Engineer: The target is a low-complexity protein from an unclassified Nostoc, possibly just one domain of it: MEITTEQLLTKYVAGERNFAGIDLKRATDTAGIELLKGANLRGINLRGANLHSADLKGVDLSRAELTGANLCSADLRGANLSEAILVGANLRSASLGSANLTCACLESANLIPI

The starting binder is a nanobody, numbered sequentially rather than by an antibody scheme: QVQLQESGGGLVQAGGSLRLSCAASGSISDVIILTWYRQAPGKQREWVATMLPDGRLNYASSVEGRFTLSRDNAKNTVYLQMNSLKPEDTAVYYCNLYQDDEGYWGQGTQVTVSS

This is the structural model for those sequences.
């Protein structure tokens, strides 16, 4: 279930869309951070994925399936989350400055910093 | 199954130019991530530039505007054109190719920029 940022990006570009339940390995160097900056992950299925503390700045997650995803402490500044399904997602302490949440579904999402 | 060979390093005066090559042999995917790193003696490895599988080219701020990535698919080779070189660019330069859930490293090429 654990995958790297390189695996996520290369598999998505190759046409894979189902990443439900993955545990995204936290980037350990600058290249990992820059791999997803501005990346197109439109329509990706990340249902129940562990994205704790992920660097997702500027990423296109429009129409992404993120139901029940763990985005605690994730950096989503400038991300496009338009029309994303974030039902029950954990967004506690996430950074959302300039993120696009137009028509996103946030029912039961946790947005409270603790 | 994939081998990488860096070349094009050498000694150059400040302000000069070098073109590094990363030649790949073996079975090369259409979906790759190719990254240049550099490491100066006694320092941690530093990211330089990345060619992303969706066509984006990313550069470290220290080299942006001076270094340019390009690719020759017919030769399975990625180039790093390094212009306006500074003594701070002195390092061993390594290419890394990621495909099919595996990463591959070259042995590195030395770049030395004298003032």
């Amino acid at each position: 279930m654990e995958i790297t940022t390189e695996q996520l990006l290369t598999k998505y570009v190759a046409g894979e869309r189902n990443f439900a339940g993955i545990d995204l390995k936290r980037a350990t160097d600058t290249a990992g951070i820059e791999l997803l900056k501005g990346a197109n992950l439109r329509g990706i299925n990340l249902r129940g994925a562990n994205l704790h503390s992920a660097d997702l700045k500027g990423v296109d997650l429009s129409r992404a399936e993120l139901t029940g995803a763990n985005l605690c402490s994730a950096d989503l500044r400038g991300a496009n989350l338009s029309e994303a399904i974030l039902v029950g997602a954990n967004l506690r302490s996430a950074s959302l400055g300039s993120a696009n949440l137009t028509c996103a579904c946030l029912e039961s999402a946790n947005l409270i910093p603790i | 199954q994939v081998q990488l060979q860096e070349s094009g390093g050498g000694l150059v005066q400040a302000g000069g130019s070098l073109r590094l090559s990363c030649a790949a042999s073996g079975s090369i995917s259409d979906v790759i991530i190719l990254t240049w790193y550099r490491q100066a003696p006694g320092k941690q490895r530093e990211w330089v530039a990345t060619m992303l599988p969706d066509g984006r080219l990313n550069y470290a701020s220290s080299v942006e505007g001076r270094f340019t990535l390009s690719r020759d698919n017919a030769k399975n080779t990625v180039y790093l054109q390094m212009n306006s070189l500074k003594p701070e660019d002195t390092a061993v330069y390594y290419c890394n190719l990621y495909q099919d859930d595996e990463g591959y490293w070259g042995q590195g090429t030395q770049v030395t920029v004298s003032s």

Where do they meet?

Analyst: At a mostly helical site spanning target Glu6 to Ala14 and Asp29 to Asn40. The binder's CDR loops cover the first stretch, while its framework residues Tyr37 and Trp47 rest on target Ala31 and Glu34. None of these binders has been made or tested, so structures and outcomes alike are predictions.

Engineer: Binder Val31, in CDR1, rests against target Thr10, Val13 and Ala14. Would you expect Val31Ile to destabilise the complex?

Analyst: No, it is predicted to stabilise it, and this mutant becomes the current lead. Isoleucine meets the same residues, so its extra carbon probably fills out the fit against this largely nonpolar helix face.

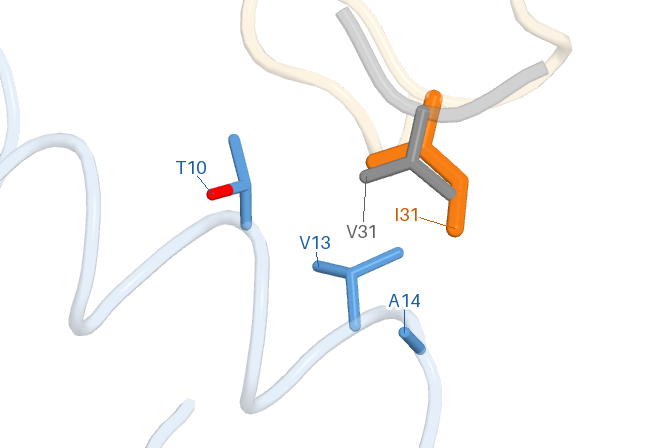
Val31Ile beside target Thr10, Val13 and Ala14, with the old side chain gray, the new one orange and target residues blue. Each close-up shows one of several predicted models, with close polar atoms joined by dashes; the text goes by what most predictions agree on, which may be fewer bonds.

Engineer: Binder Asn58, in CDR2, hydrogen-bonds to the backbone of target Glu34. With Asn58Phe, would binding get stronger?

Analyst: No, predicted binding weakens sharply, so Asn58 stays. The phenylalanine cannot be placed reliably, leaving its contacts unknown. Its side chain cannot make that hydrogen bond, and the rigid ring may be too bulky here.

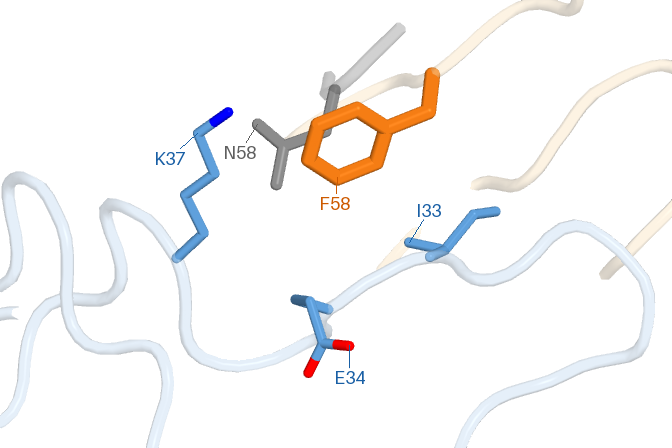
Asn58Phe with target Ile33, Glu34 and Lys37.

Engineer: Binder Thr50, in CDR2, only grazes target Leu35. After Thr50Phe, does the binder attach better?

Analyst: No, it is predicted to attach about as before, and the swap is not kept. The ring lies against target Ile33, Glu34 and Leu35, and binder Pro53 gains target Thr10. However, binder Asn58 loses its hydrogen bond and binder Asp101 its salt bridge to target Lys11, so gains and losses may cancel.

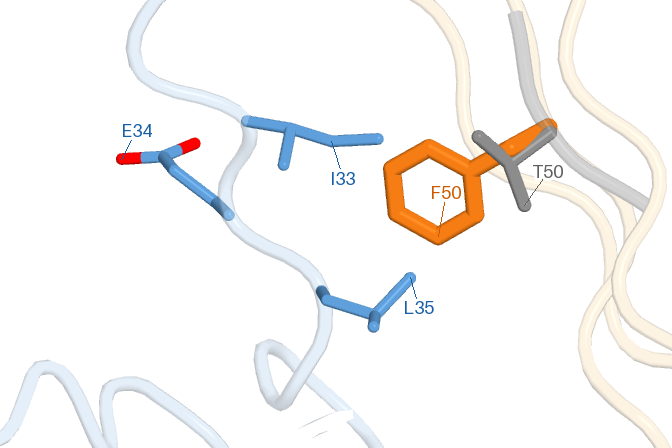
Thr50Phe with target Ile33, Glu34 and Leu35.

Engineer: Binder Tyr98, in CDR3, lies against target Glu6 and Thr10. Is Tyr98Phe something I'd regret ordering?

Analyst: No, it improves predicted binding and joins the current lead. The ring keeps those contacts and adds target Gln7. Without the hydroxyl, it may settle more closely along the helix.

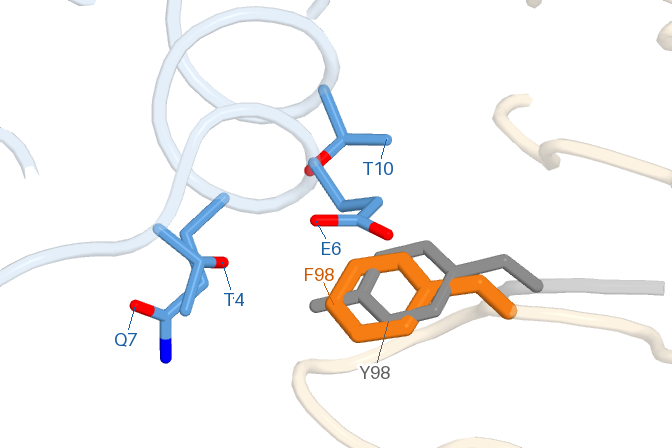
Tyr98Phe with target Thr4, Glu6, Gln7 and Thr10.

Engineer: Binder Arg56, in CDR2, hydrogen-bonds to the backbone of target Lys37 and leans on Gly38 and Ala39. Would Arg56Ile destabilise the complex?

Analyst: No, computed stability stays about the same, and Arg56 remains. Isoleucine loses the hydrogen bond and only brushes target Gly38, Ala39 and Asn40. New packing nearby may compensate, with binder Leu52 meeting target Ala39 and binder Asn58 meeting target Lys37.

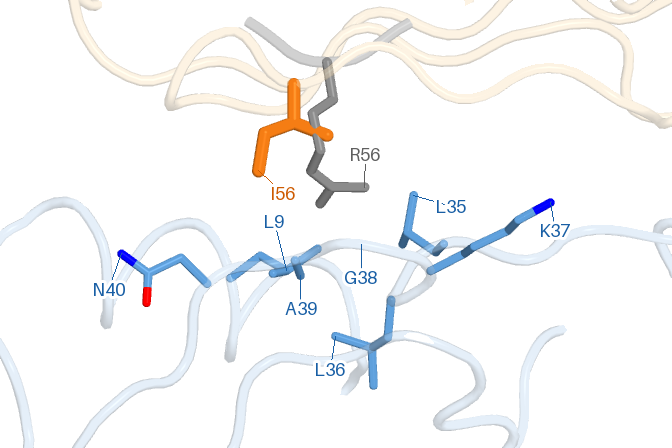
Arg56Ile with target Leu9 and the stretch from Leu35 to Asn40.

Engineer: Binder Asp54, in CDR2, hardly reaches target Val13 and Asn40. If the binder carried Asp54Tyr, would binding strengthen?

Analyst: No, it is expected to weaken, so the swap is dropped. Tyrosine does press against target Val13, and the contacts don't explain the loss. Aspartate may simply suit this part of the binder's loop better.

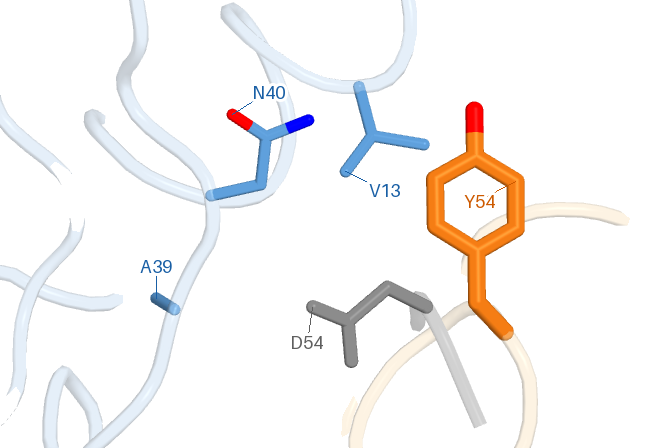
Asp54Tyr with target Val13, Ala39 and Asn40.

Engineer: The current lead's Ile31 covers target Thr10, Val13 and Ala14. Does the binder attach better after Ile31Leu?

Analyst: No, it is predicted to attach less well, and Ile31 stays. Leucine keeps target Val13 and Ala14 but loses Thr10. Valine and isoleucine both branch next to the backbone and both reach Thr10, so that shape probably matters.

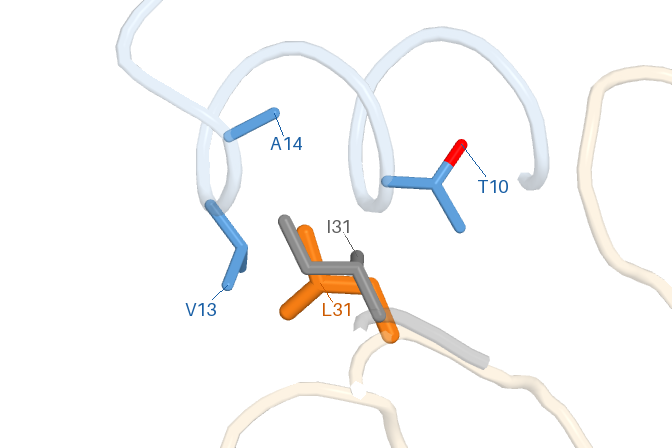
Ile31Leu with target Thr10, Val13 and Ala14.

Engineer: Binder Phe98 spans target Glu6, Gln7 and Thr10. Would I regret ordering Phe98Arg?

Analyst: Probably, since predicted binding gets worse, and Phe98 is retained. Arginine lies against target Glu6 and forms a salt bridge with it, but gives up Gln7 and Thr10. Binder Asp101 also trades its salt bridge with target Lys11 for a hydrogen bond to Gln7. The new charge pair apparently cannot repay those losses.

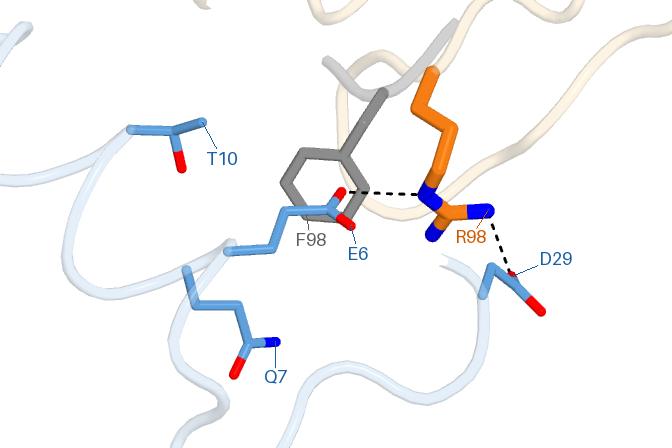
Phe98Arg with target Glu6, Gln7, Thr10 and Asp29.

Engineer: In the current lead, Asp101 of CDR3 has that salt bridge to target Lys11. Would you expect Asp101Glu to destabilise the complex?

Analyst: Yes, the modelled complex is less stable, so Asp101 stays. Glutamate keeps the bridge and adds a hydrogen bond to target Gln7, while binder Arg56 loses its packing against target Gly38. These contacts don't clearly explain the result, though the longer side chain may cost more to hold still.

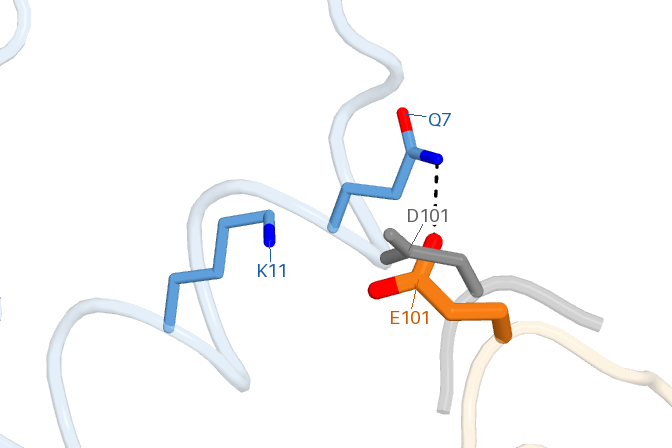
Asp101Glu with target Gln7 and Lys11.

Engineer: Binder Leu52, in CDR2, sits against target Leu35. Would Leu52Ala make binding stronger?

Analyst: Yes, predicted binding strengthens, and this mutant becomes the current lead. Alanine only skims target Leu35. Binder Trp47 gains target Ala31 and loses target Ile33, while binder Arg56 loses target Gly38. The contacts offer no clear cause, but removing bulk may let the surrounding surfaces settle together.

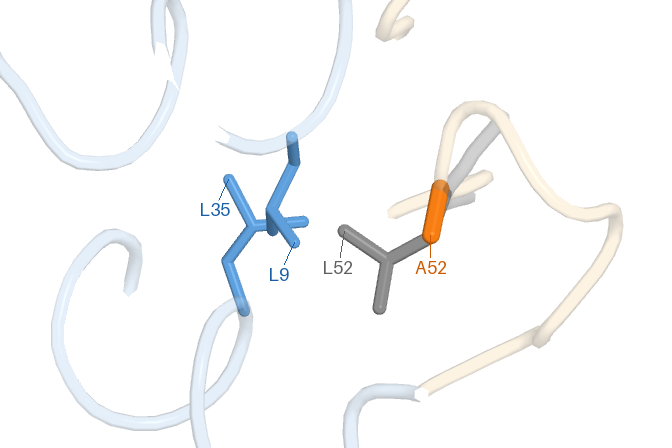
Leu52Ala with target Leu9 and Leu35.

Engineer: Binder Asn58 now makes only glancing contact with target Glu34. After Asn58Leu, does the binder attach better?

Analyst: Yes, it is predicted to attach better, and the swap is carried forward. Leucine nestles against target Leu35, although binder Ile33 loses its contact there. A little-used polar group probably gives way to useful hydrophobic packing. Leucine is smaller and more adaptable than phenylalanine, but that earlier mutant also had Leu52 and a hydrogen bond to lose, so shape may not be the whole difference.

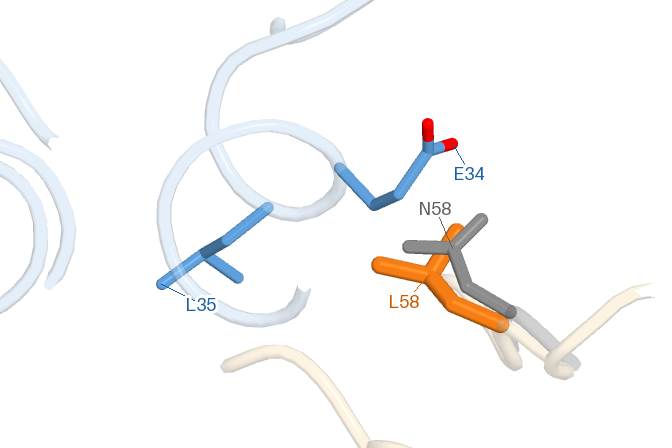
Asn58Leu with target Glu34 and Leu35.

Engineer: Binder Phe98 still lies across target Glu6, Gln7 and Thr10. Is Phe98Ile an order I'd regret?

Analyst: Probably, as computed binding worsens, and the current lead is unchanged. Isoleucine manages only a faint touch on target Glu6. It seems too short to cover the surface that the ring does, despite being hydrophobic.

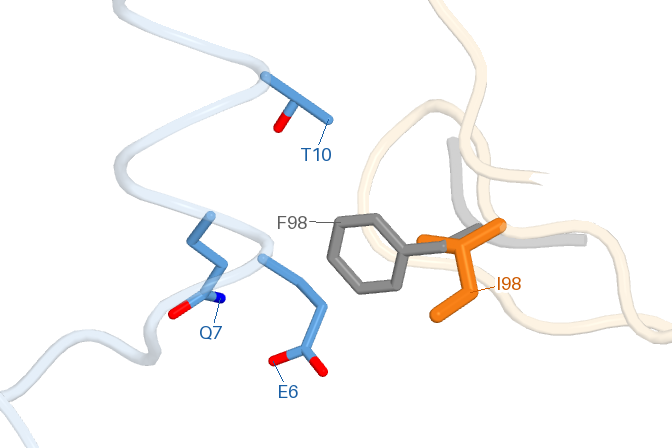
Phe98Ile with target Glu6, Gln7 and Thr10.

Engineer: Binder Pro53, in CDR2, fits against target Leu9, Thr10 and Val13. Would Pro53Val destabilise the complex?

Analyst: Yes, that is the prediction, so Pro53 stays. Valine touches the same residues, leaving the loss unexplained by contacts. Proline's constrained backbone may hold the loop in a shape that suits the helix.

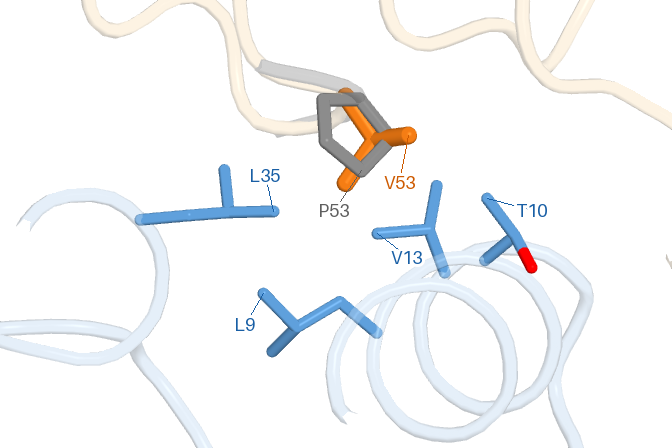
Pro53Val with target Leu9, Thr10, Val13 and Leu35.

Engineer: Back at binder Phe98, on target Glu6, Gln7 and Thr10, would Phe98Met strengthen binding?

Analyst: No, predicted binding weakens instead, and the ring is kept. Methionine holds on to target Glu6 alone. Like arginine and isoleucine, it loses the packing against Gln7 and Thr10, which suggests that this spot needs a broad, flat side chain.

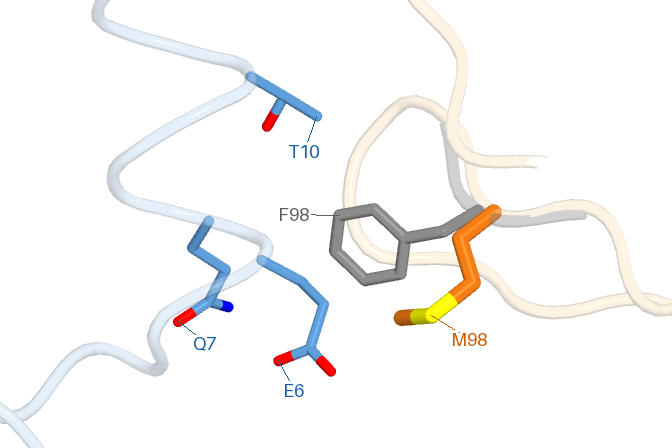
Phe98Met with target Glu6, Gln7 and Thr10.

Engineer: Binder Arg56 now hydrogen-bonds to the backbone of target Leu35 and Lys37 and rests on Ala39. Does Arg56Tyr make the binder attach better?

Analyst: No, it is expected to attach less well, so Arg56 remains. Tyrosine loses those bonds and only grazes target Lys37 and Gly38, though binder Ile33 regains target Leu35. Arginine's reach and hydrogen-bond donors probably suit this backbone. Isoleucine may have broken even in the earlier design because neighbouring residues picked up contacts with the target's loop.

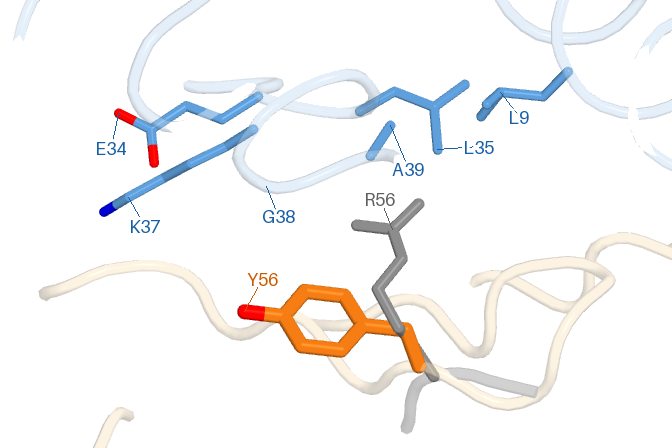
Arg56Tyr with target Leu35, Lys37, Gly38 and Ala39.

Engineer: Binder Thr50 still just skims target Leu35, now with binder Ala52 and Leu58 nearby. Would I regret ordering Thr50Phe on this background?

Analyst: Probably, because predicted binding gets much worse, and Thr50 stays. The ring again meets target Ile33, Glu34 and Leu35, and binder Ile33 gains target Leu35. But binder Leu58 loses target Leu35, binder Tyr37 loses target Ala31, and binder Asp101 loses target Gln7. The ring likely competes with Leu58 for space and shifts the interface, which would explain why a once neutral swap is now costly.

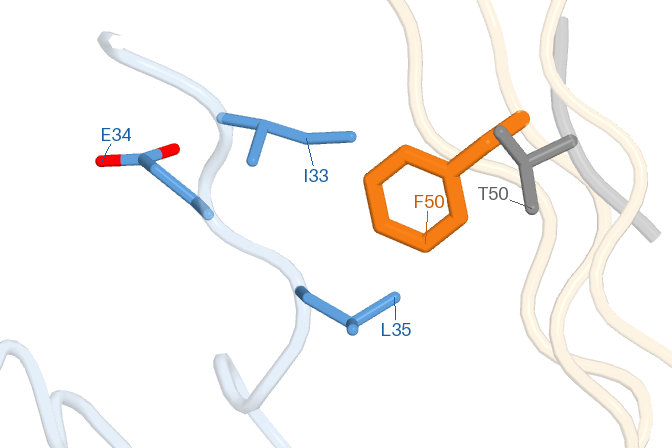
Thr50Phe with target Ile33, Glu34 and Leu35.

Engineer: Which design comes out best overall?

Analyst: The one carrying Val31Ile, Leu52Ala, Asn58Leu and Tyr98Phe. It is predicted to bind far better than the start, with a confidently modelled interface. Its sequence is: QVQLQESGGGLVQAGGSLRLSCAASGSISDIIILTWYRQAPGKQREWVATMAPDGRLLYASSVEGRFTLSRDNAKNTVYLQMNSLKPEDTAVYYCNLFQDDEGYWGQGTQVTVSS

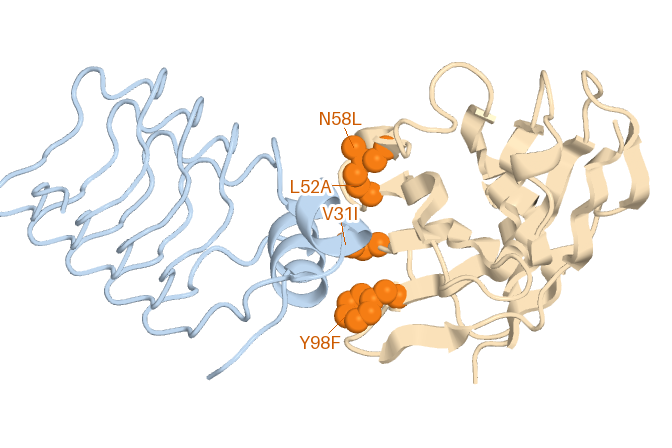
The whole final complex, with the target pale blue, the binder pale orange and side chains that differ from the start as orange spheres.

Engineer: What does this target want from a binder?

Analyst: Along the target helix from Glu6 to Ala14, the predictions favor closely shaped nonpolar side chains. That means binder Ile31 on target Thr10, Val13 and Ala14, a rigid binder Pro53 on target Leu9, Thr10 and Val13, and the ring of binder Phe98 across target Glu6, Gln7 and Thr10. The short binder Asp101 is the preferred partner for target Lys11.

Around target Leu35, they favor leucine at binder position 58 with small neighbours at 50 and 52. Binder Arg56 hydrogen-bonds to the nearby target backbone, while binder Tyr37 and Trp47 cover the patch around target Ala31.

They disfavor aromatic rings at binder positions 54, 56 and 58, and at 50 once Ala52 and Leu58 are present. They also count against giving up the ring at 98 or the proline at 53, and against even the mild-looking Ile31Leu and Asp101Glu.